# Side-chain swaps in a minibinder against a MarR family regulator

The target is a MarR family DNA-binding transcriptional regulator from Pseudomonadota.

Target sequence: MPGSETLSDADYRALADFRHALRVFQAFSESRVAEHGLTPQQHQALLAIRGAAPAAVVNVGFIADRLILKPHSASGLVMRLEAMGLVVRTPSPIDRRQTVIALTPKARALLEHLSEVHREEIVRLRPLLKTLLDTFV

Starting binder: MSEEERARREERERRFAQLLETFFFAAQSLDNLIDVVMNGGGGESAEEAFRRAIRALRAELEELERVFEEE

The two are predicted to dock like this:
């Protein structure tokens, strides 16, 4: 663990500072996505779909695996995103018995904006995060 | 915009989304594990999980730096 068998007072302060920095970023993110009517889980699902490898089959199972959700929870999440106009379901070009999930132009534009906002915040926090991460080699 | 430029932009956006998703997951995992460690540990298993999460987040931050530099 952080450099010794028992944590010093300085070690505890570093862990607390690091945890705080992570929570500040998460609160920032939750606030920004909420401005667009999104929950953090909905944002995560959109990111998983957007970031999927070109060869990946993006179905409900894929989302369940990426978000560590039970199948029915992932199915409900996808249904909600579809109702919001953020995803569409189409037959797989590889296996037409399977349904694939794709982002709408609305979702892609939203993610582009949110990604720019998150990038700026990550750049701001990067020196602190690297310094703190290097403490726990 | 040329077909090559469009493909390059598409891949960059895809990579960023993947990295951001992974960054969130690693950050949440670390937040949970830090609580366990600060409260007296969870034995060797929790310490190992913490070290894995630290390495994962460090790797994601380094990859994000490369993506930022490509812009």
């Amino acid at each position: 663990m952080p450099g010794s068998e028992t944590l010093s007072d300085a070690d505890y302060r570093a862990l607390a500072d690091f945890r705080h920095a992570l929570r500040v970023f998460q609160a920032f993110s939750e606030s920004r996505v909420a401005e667009h009517g999104l929950t953090p889980q909905q944002h995560q699902a959109l990111l998983a779909i957007r970031g999927a490898a070109p060869a990946a089959v993006v179905n409900v199972g894929f989302i369940a695996d990426r978000l560590i959700l039970k199948p029915h929870s992932a199915s409900g999440l996808v249904m909600r995103l579809e109702a919001m106009g953020l995803v569409v379901r189409t037959p797989s070009p590889i296996d037409r018995r399977q349904t694939v999930i794709a982002l709408t132009p609305k979702a892609r534009a939203l993610l582009e904006h949110l990604s720019e906002v998150h990038r700026e915040e990550i750049v701001r926090l990067r020196p602190l995060l690297k310094t703190l991460l290097d403490t726990f080699v | 915009m040329s077909e090559e430029e469009r493909a390059r932009r598409e891949e960059r956006e895809r990579r960023f989304a993947q990295l951001l998703e992974t960054f969130f997951f690693a950050a949440q995992s670390l937040d949970n594990l830090i609580d366990v460690v600060m409260n007296g540990g969870g034995g060797e298993s929790a310490e190992e999980a913490f070290r894995r999460a630290i390495r994962a987040l460090r790797a994601e931050l380094e990859e994000l730096e490369r993506v930022f530099e490509e812009e």

All structures and binding effects described here are computed predictions rather than measurements.

## 1. F68D

Binder F68, late in helix 2, lies against target R119, I122 and V123. I'd call F68D neutral for predicted binding. The aspartate gives up those contacts and forms a salt bridge with target R126, which may offset the lost packing. The starting design remains the current lead.

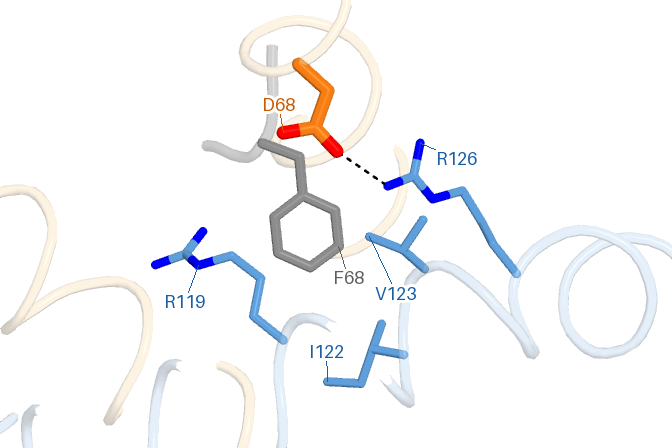
F68D beside target R119, I122, V123 and R126, with the old side chain gray, the new one orange and target residues blue. The close-ups each come from a single predicted structure, whose polar contacts are dashed; the description keeps to bonds found in a majority of the models.

## 2. E47M

Binder E47, in helix 2, touches target M1. The E47M mutant is predicted to gain affinity. Methionine reaches target F136 instead, while binder F23 picks up target I122 and L125, and binder I54 shifts from target F136 to L132. A flexible, nonpolar side chain probably suits this hydrophobic patch better than a charge does. This mutant becomes the current lead.

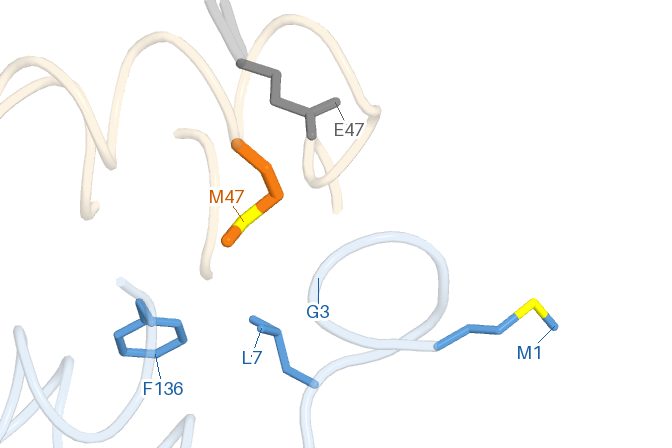
E47M with target M1, G3, L7 and F136.

## 3. F16Y

In helix 1, binder F16 rests on target S115 and R119. Introducing F16Y is expected to leave binding intact. Tyrosine stays against S115 and hydrogen-bonds to its backbone but loses R119, apparently an even exchange. The current lead keeps F16.

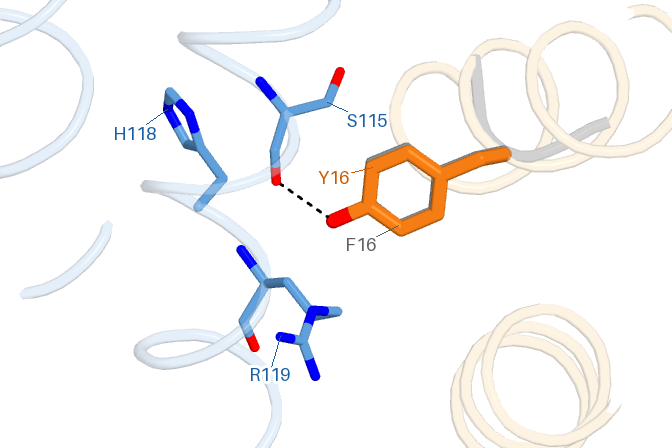
F16Y with target S115, H118 and R119.

## 4. I34Q

Binder I34, in helix 1, sits against target L15 and R19. Following I34Q, the binder is predicted to bind more weakly. Glutamine keeps both neighbors and adds a hydrogen bond to the L15 backbone. That bond probably cannot repay the cost of replacing a compact hydrophobic group with an amide that must shed water. The swap is dropped.

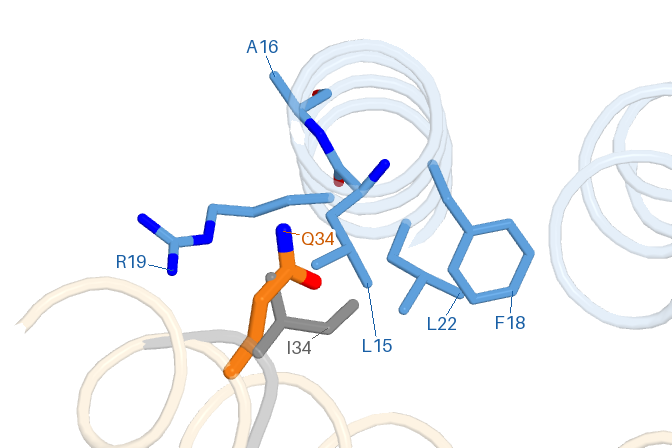
I34Q with target L15, A16, F18, R19 and L22.

## 5. F24L

Binder F24, in helix 1, fills a site lined by target F25, S29, H43, Q44, L47 and H118. If the binder undergoes F24L, the modelled complex forms about as readily. Leucine retains only target F25 and Q44, so a smaller hydrophobic group may suffice despite the ring's wider reach. F24 stays.

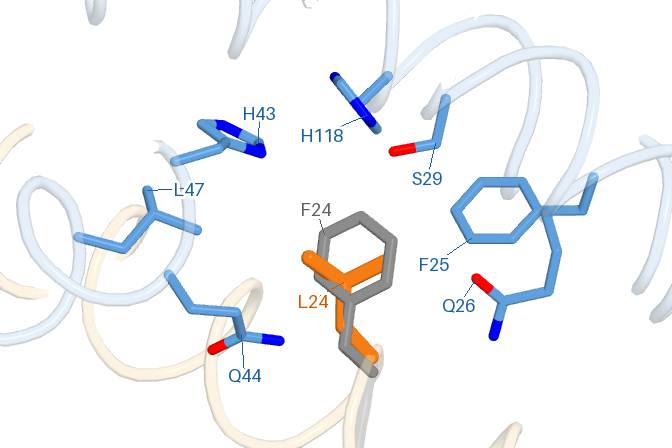
F24L with target F25, Q26, S29, H43, Q44, L47 and H118.

## 6. E44L

Binder E44, at the start of helix 2, only grazes target G3 and S4. I'd call E44L neutral for computed binding. Leucine meets target E5, but this polar stretch near the target's N terminus probably offers little hydrophobic surface to bury. The current lead is unchanged.

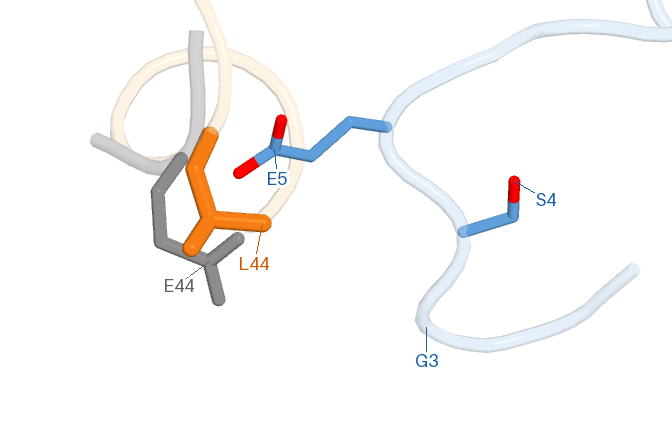
E44L with target G3, S4 and E5.

## 7. E10D

Binder E10, in helix 1, forms salt bridges with target R50 and R108. The E10D mutant is expected to keep the affinity of the current lead. Aspartate preserves both bridges and adds a backbone hydrogen bond with R50, suggesting that either acid can serve these arginines. The swap is not carried forward.

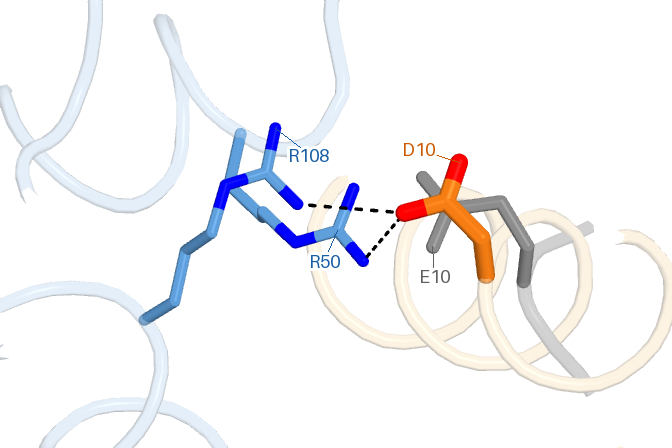
E10D with target R50 and R108.

## 8. L20P

Binder L20, midway along helix 1, nestles against target L47 and H118. Introducing L20P is predicted to lower binding sharply. The mutant has no reliably modelled position on the target, so its contacts cannot be read. Proline lacks the backbone amide hydrogen that a helix needs, and it probably distorts this central part of the binding surface. The swap is discarded.

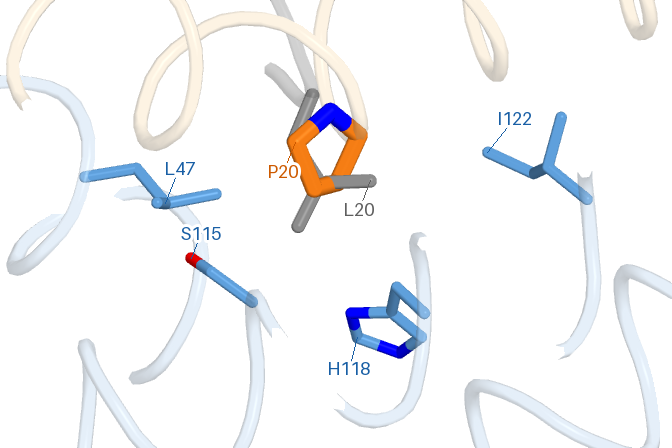
L20P with target L47, S115, H118 and I122.

## 9. M38L

Binder M38, at the end of helix 1, contacts target Y12, L15 and A16. Following M38L, the binder is predicted to bind about as strongly as before. Leucine covers the same residues, and binder V37 also reaches target L15. This patch seems to accept either aliphatic side chain. The current lead retains M38.

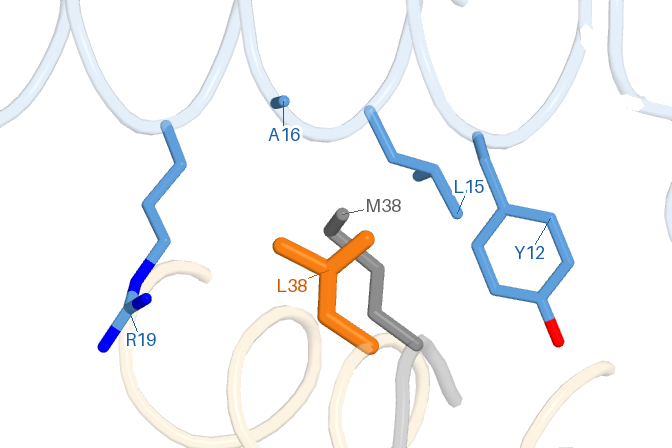
M38L with target Y12, L15, A16 and R19.

## 10. R51N

Binder R51, in helix 2, hydrogen-bonds to the backbone of target F136. If the binder undergoes R51N, the complex is expected to form about as readily. The shorter asparagine loses that bond and merely brushes target V137, while hydrophobic contacts elsewhere rearrange. A bond at the target's exposed C terminus may be worth little. R51 is kept.

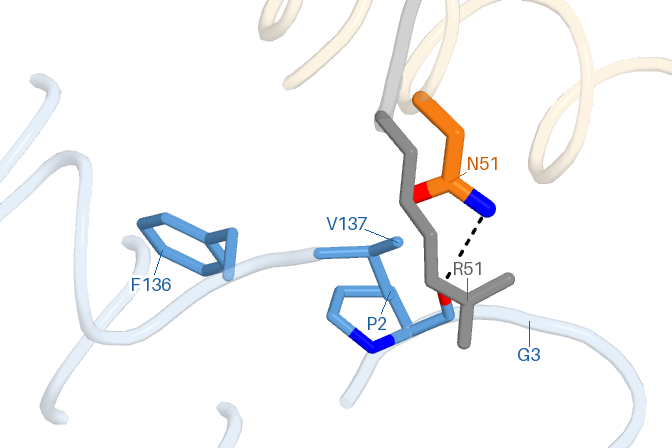
R51N with target P2, G3, F136 and V137.

## 11. E21Y

Binder E21, in helix 1, touches target A48 and forms a salt bridge with target R66. I'd call E21Y neutral for predicted binding. Tyrosine lies against both residues and hydrogen-bonds to the side chain and backbone of R66, plausibly compensating for the missing charge pair. The current lead stands.

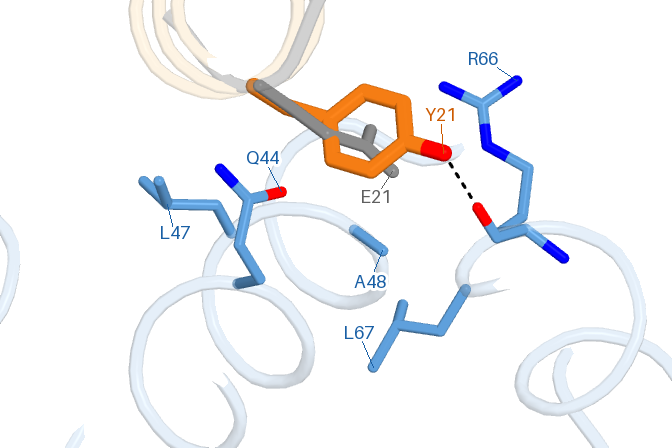
E21Y with target Q44, L47, A48, R66 and L67.

## 12. L20F

This swap replaces binder L20, the neighbor of target L47 and H118, with an aromatic residue. The L20F mutant is predicted to match the affinity of the current lead. The ring keeps those contacts and extends to target I122, while binder F16 loses target R119. The site evidently has room, but the extra bulk brings no clear benefit, and the swap is not adopted.

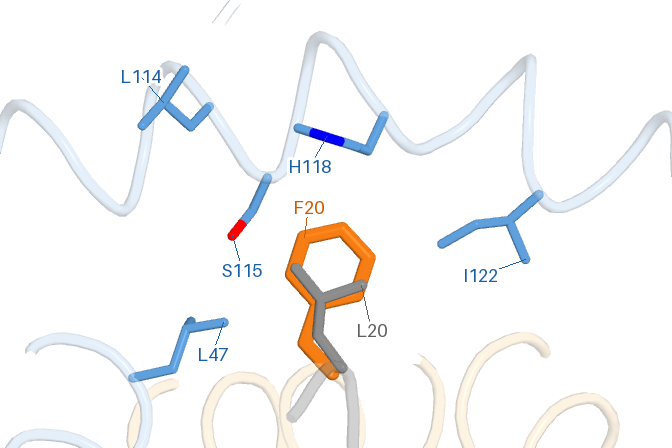
L20F with target L47, L114, S115, H118 and I122.

## 13. L30Q

Binder L30, in helix 1, leans on target F18 and L22. Introducing L30Q is expected to lower binding. Glutamine makes only glancing contact with either, and binder L61 loses target R126. The likely cause is that a polar amide covers this nonpolar surface poorly. The current lead keeps its leucine.

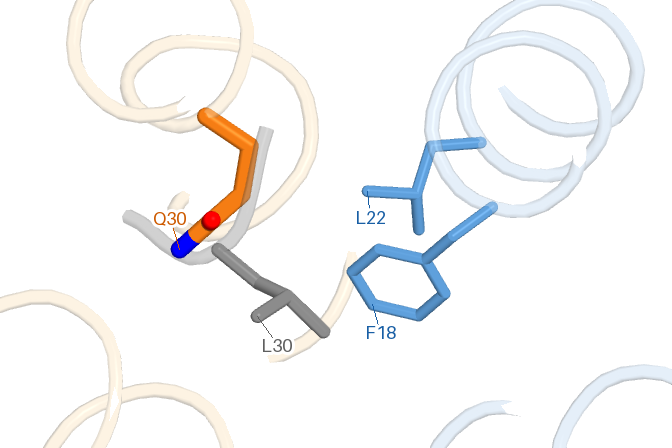
L30Q with target F18 and L22.

## 14. E13D

In the current lead, binder E13 of helix 1 is only just within reach of target R50 and E112. Following E13D, modelled binding is about as strong as before. Aspartate remains in faint contact with R50 alone. Shortening a side chain so loosely engaged probably changes little, and E13 stays.

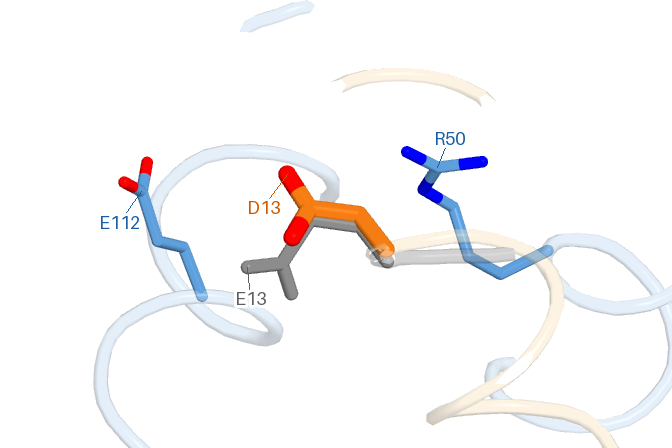
E13D with target R50 and E112.

## 15. L20M

Here methionine replaces binder L20 beside target L47 and H118. If the binder undergoes L20M, the complex is predicted to form more readily. Methionine holds both contacts and adds target S115 and I122. Binder E21 and F68 gain backbone hydrogen bonds with target Q44 and R119, respectively, although some packing elsewhere is lost.

Phenylalanine also reaches I122 without a predicted gain, so that contact alone is an unlikely explanation. A flexible, unbranched chain may simply fit the site better than leucine or a rigid ring, while preserving the helix as proline cannot. This mutant, which also carries E47M, becomes the current lead.

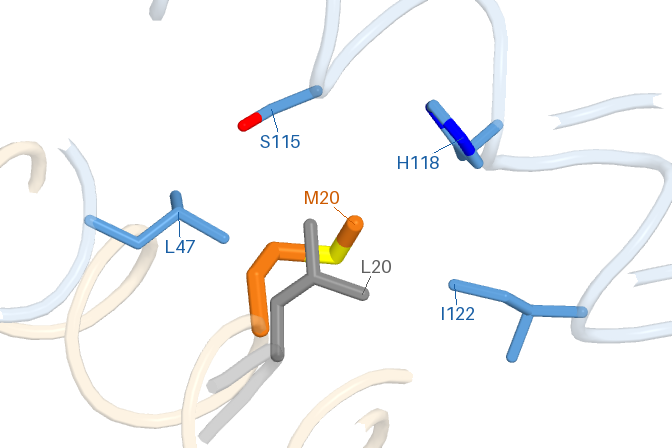
L20M with target L47, S115, H118 and I122.

## 16. I34F

Binder I34 still contacts target L15 and R19. I'd call I34F a loser for predicted binding. The ring touches the same residues, but binder E13 loses a salt bridge with target R50, binder M20 loses target S115, and binder F68 loses its hydrogen bond with target R119. These distant changes suggest that the bulkier group shifts the binder. Since glutamine also fares worse, position 34 seems to need both compactness and hydrophobicity. The swap is dropped.

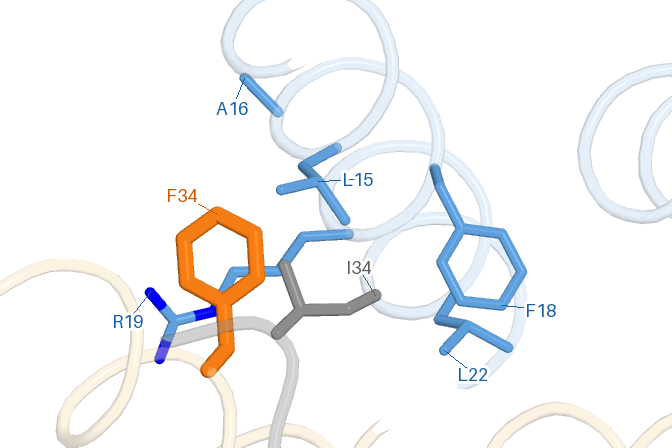
I34F with target L15, A16, F18, R19 and L22.

## 17. A27L

Binder A27, in helix 1, scarcely reaches target L22. The A27L mutant is expected to retain the affinity of the current lead. Leucine settles against target L22 and F25, and binder I34 gains target F18, but binder F23 loses target L125. Filling this space may redistribute packing more than improve it. A27 remains.

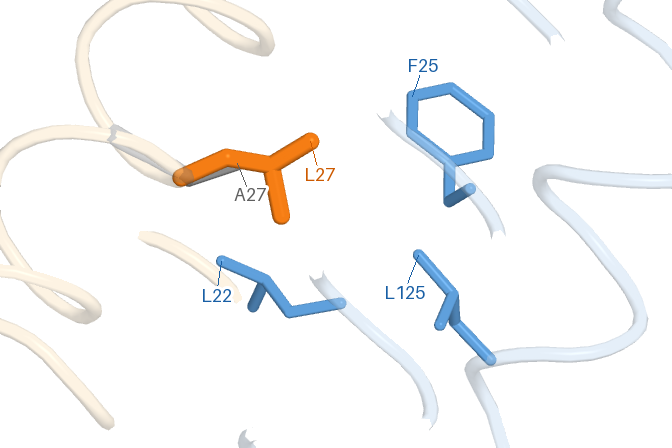
A27L with target L22, F25 and L125.

## 18. F50V

Binder F50, in helix 2, lies against target L15 and F136. Introducing F50V is predicted to leave binding intact. Valine loses F136 and only skims L15. New contacts, including binder L30 with target L22 and binder M47 with target L7, may make up for the missing ring. The swap is not carried forward.

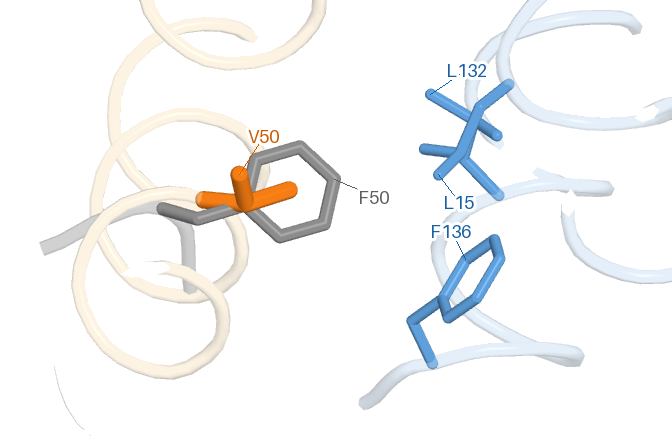
F50V with target L15, L132 and F136.

## What the target wants from a binder

The best design combines E47M and L20M. It has a confidently modelled interface and is predicted to bind far better than the starting design.

Final binder: MSEEERARREERERRFAQLMETFFFAAQSLDNLIDVVMNGGGGESAMEAFRRAIRALRAELEELERVFEEE

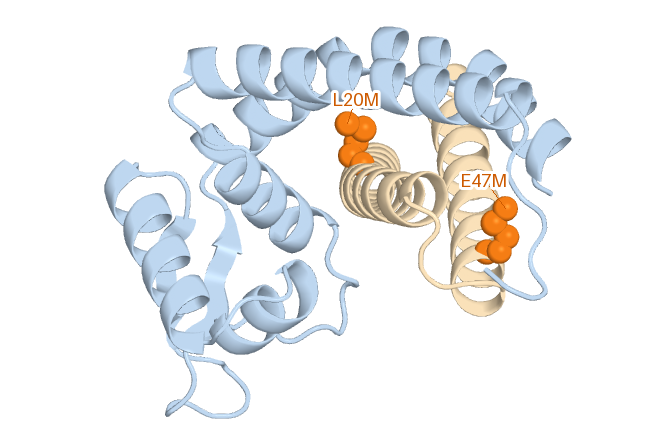
The final complex, with the target pale blue, the binder pale orange and the changed side chains, M20 and M47, as orange spheres.

The predictions favor a hydrophobic face on helix 1. Binder position 20 does best with methionine, amid target L47, S115, H118 and I122. Position 30 favors leucine over glutamine beside target F18, and position 34 favors compact, nonpolar isoleucine against target L15 and R19. Position 24 accepts phenylalanine or leucine, and position 38 methionine or leucine.

On helix 2, the predictions favor methionine over glutamate at position 47, next to target F136. Binder I54, L57, L61 and L64 continue the hydrophobic face along the target's C-terminal helices, though none is tested by a swap. Around this core, binder E10, E21, D31, D35 and E65 pair with target arginines. Of these, position 10 tolerates aspartate and position 21 tyrosine, while the others are untested.

The swaps to avoid are proline at position 20, glutamine at 30 or 34, and a bulky ring at 34. Added hydrogen bonds or larger side chains do not by themselves improve predicted binding. The gains come from flexible, nonpolar side chains placed where the target offers hydrophobic surface within their reach.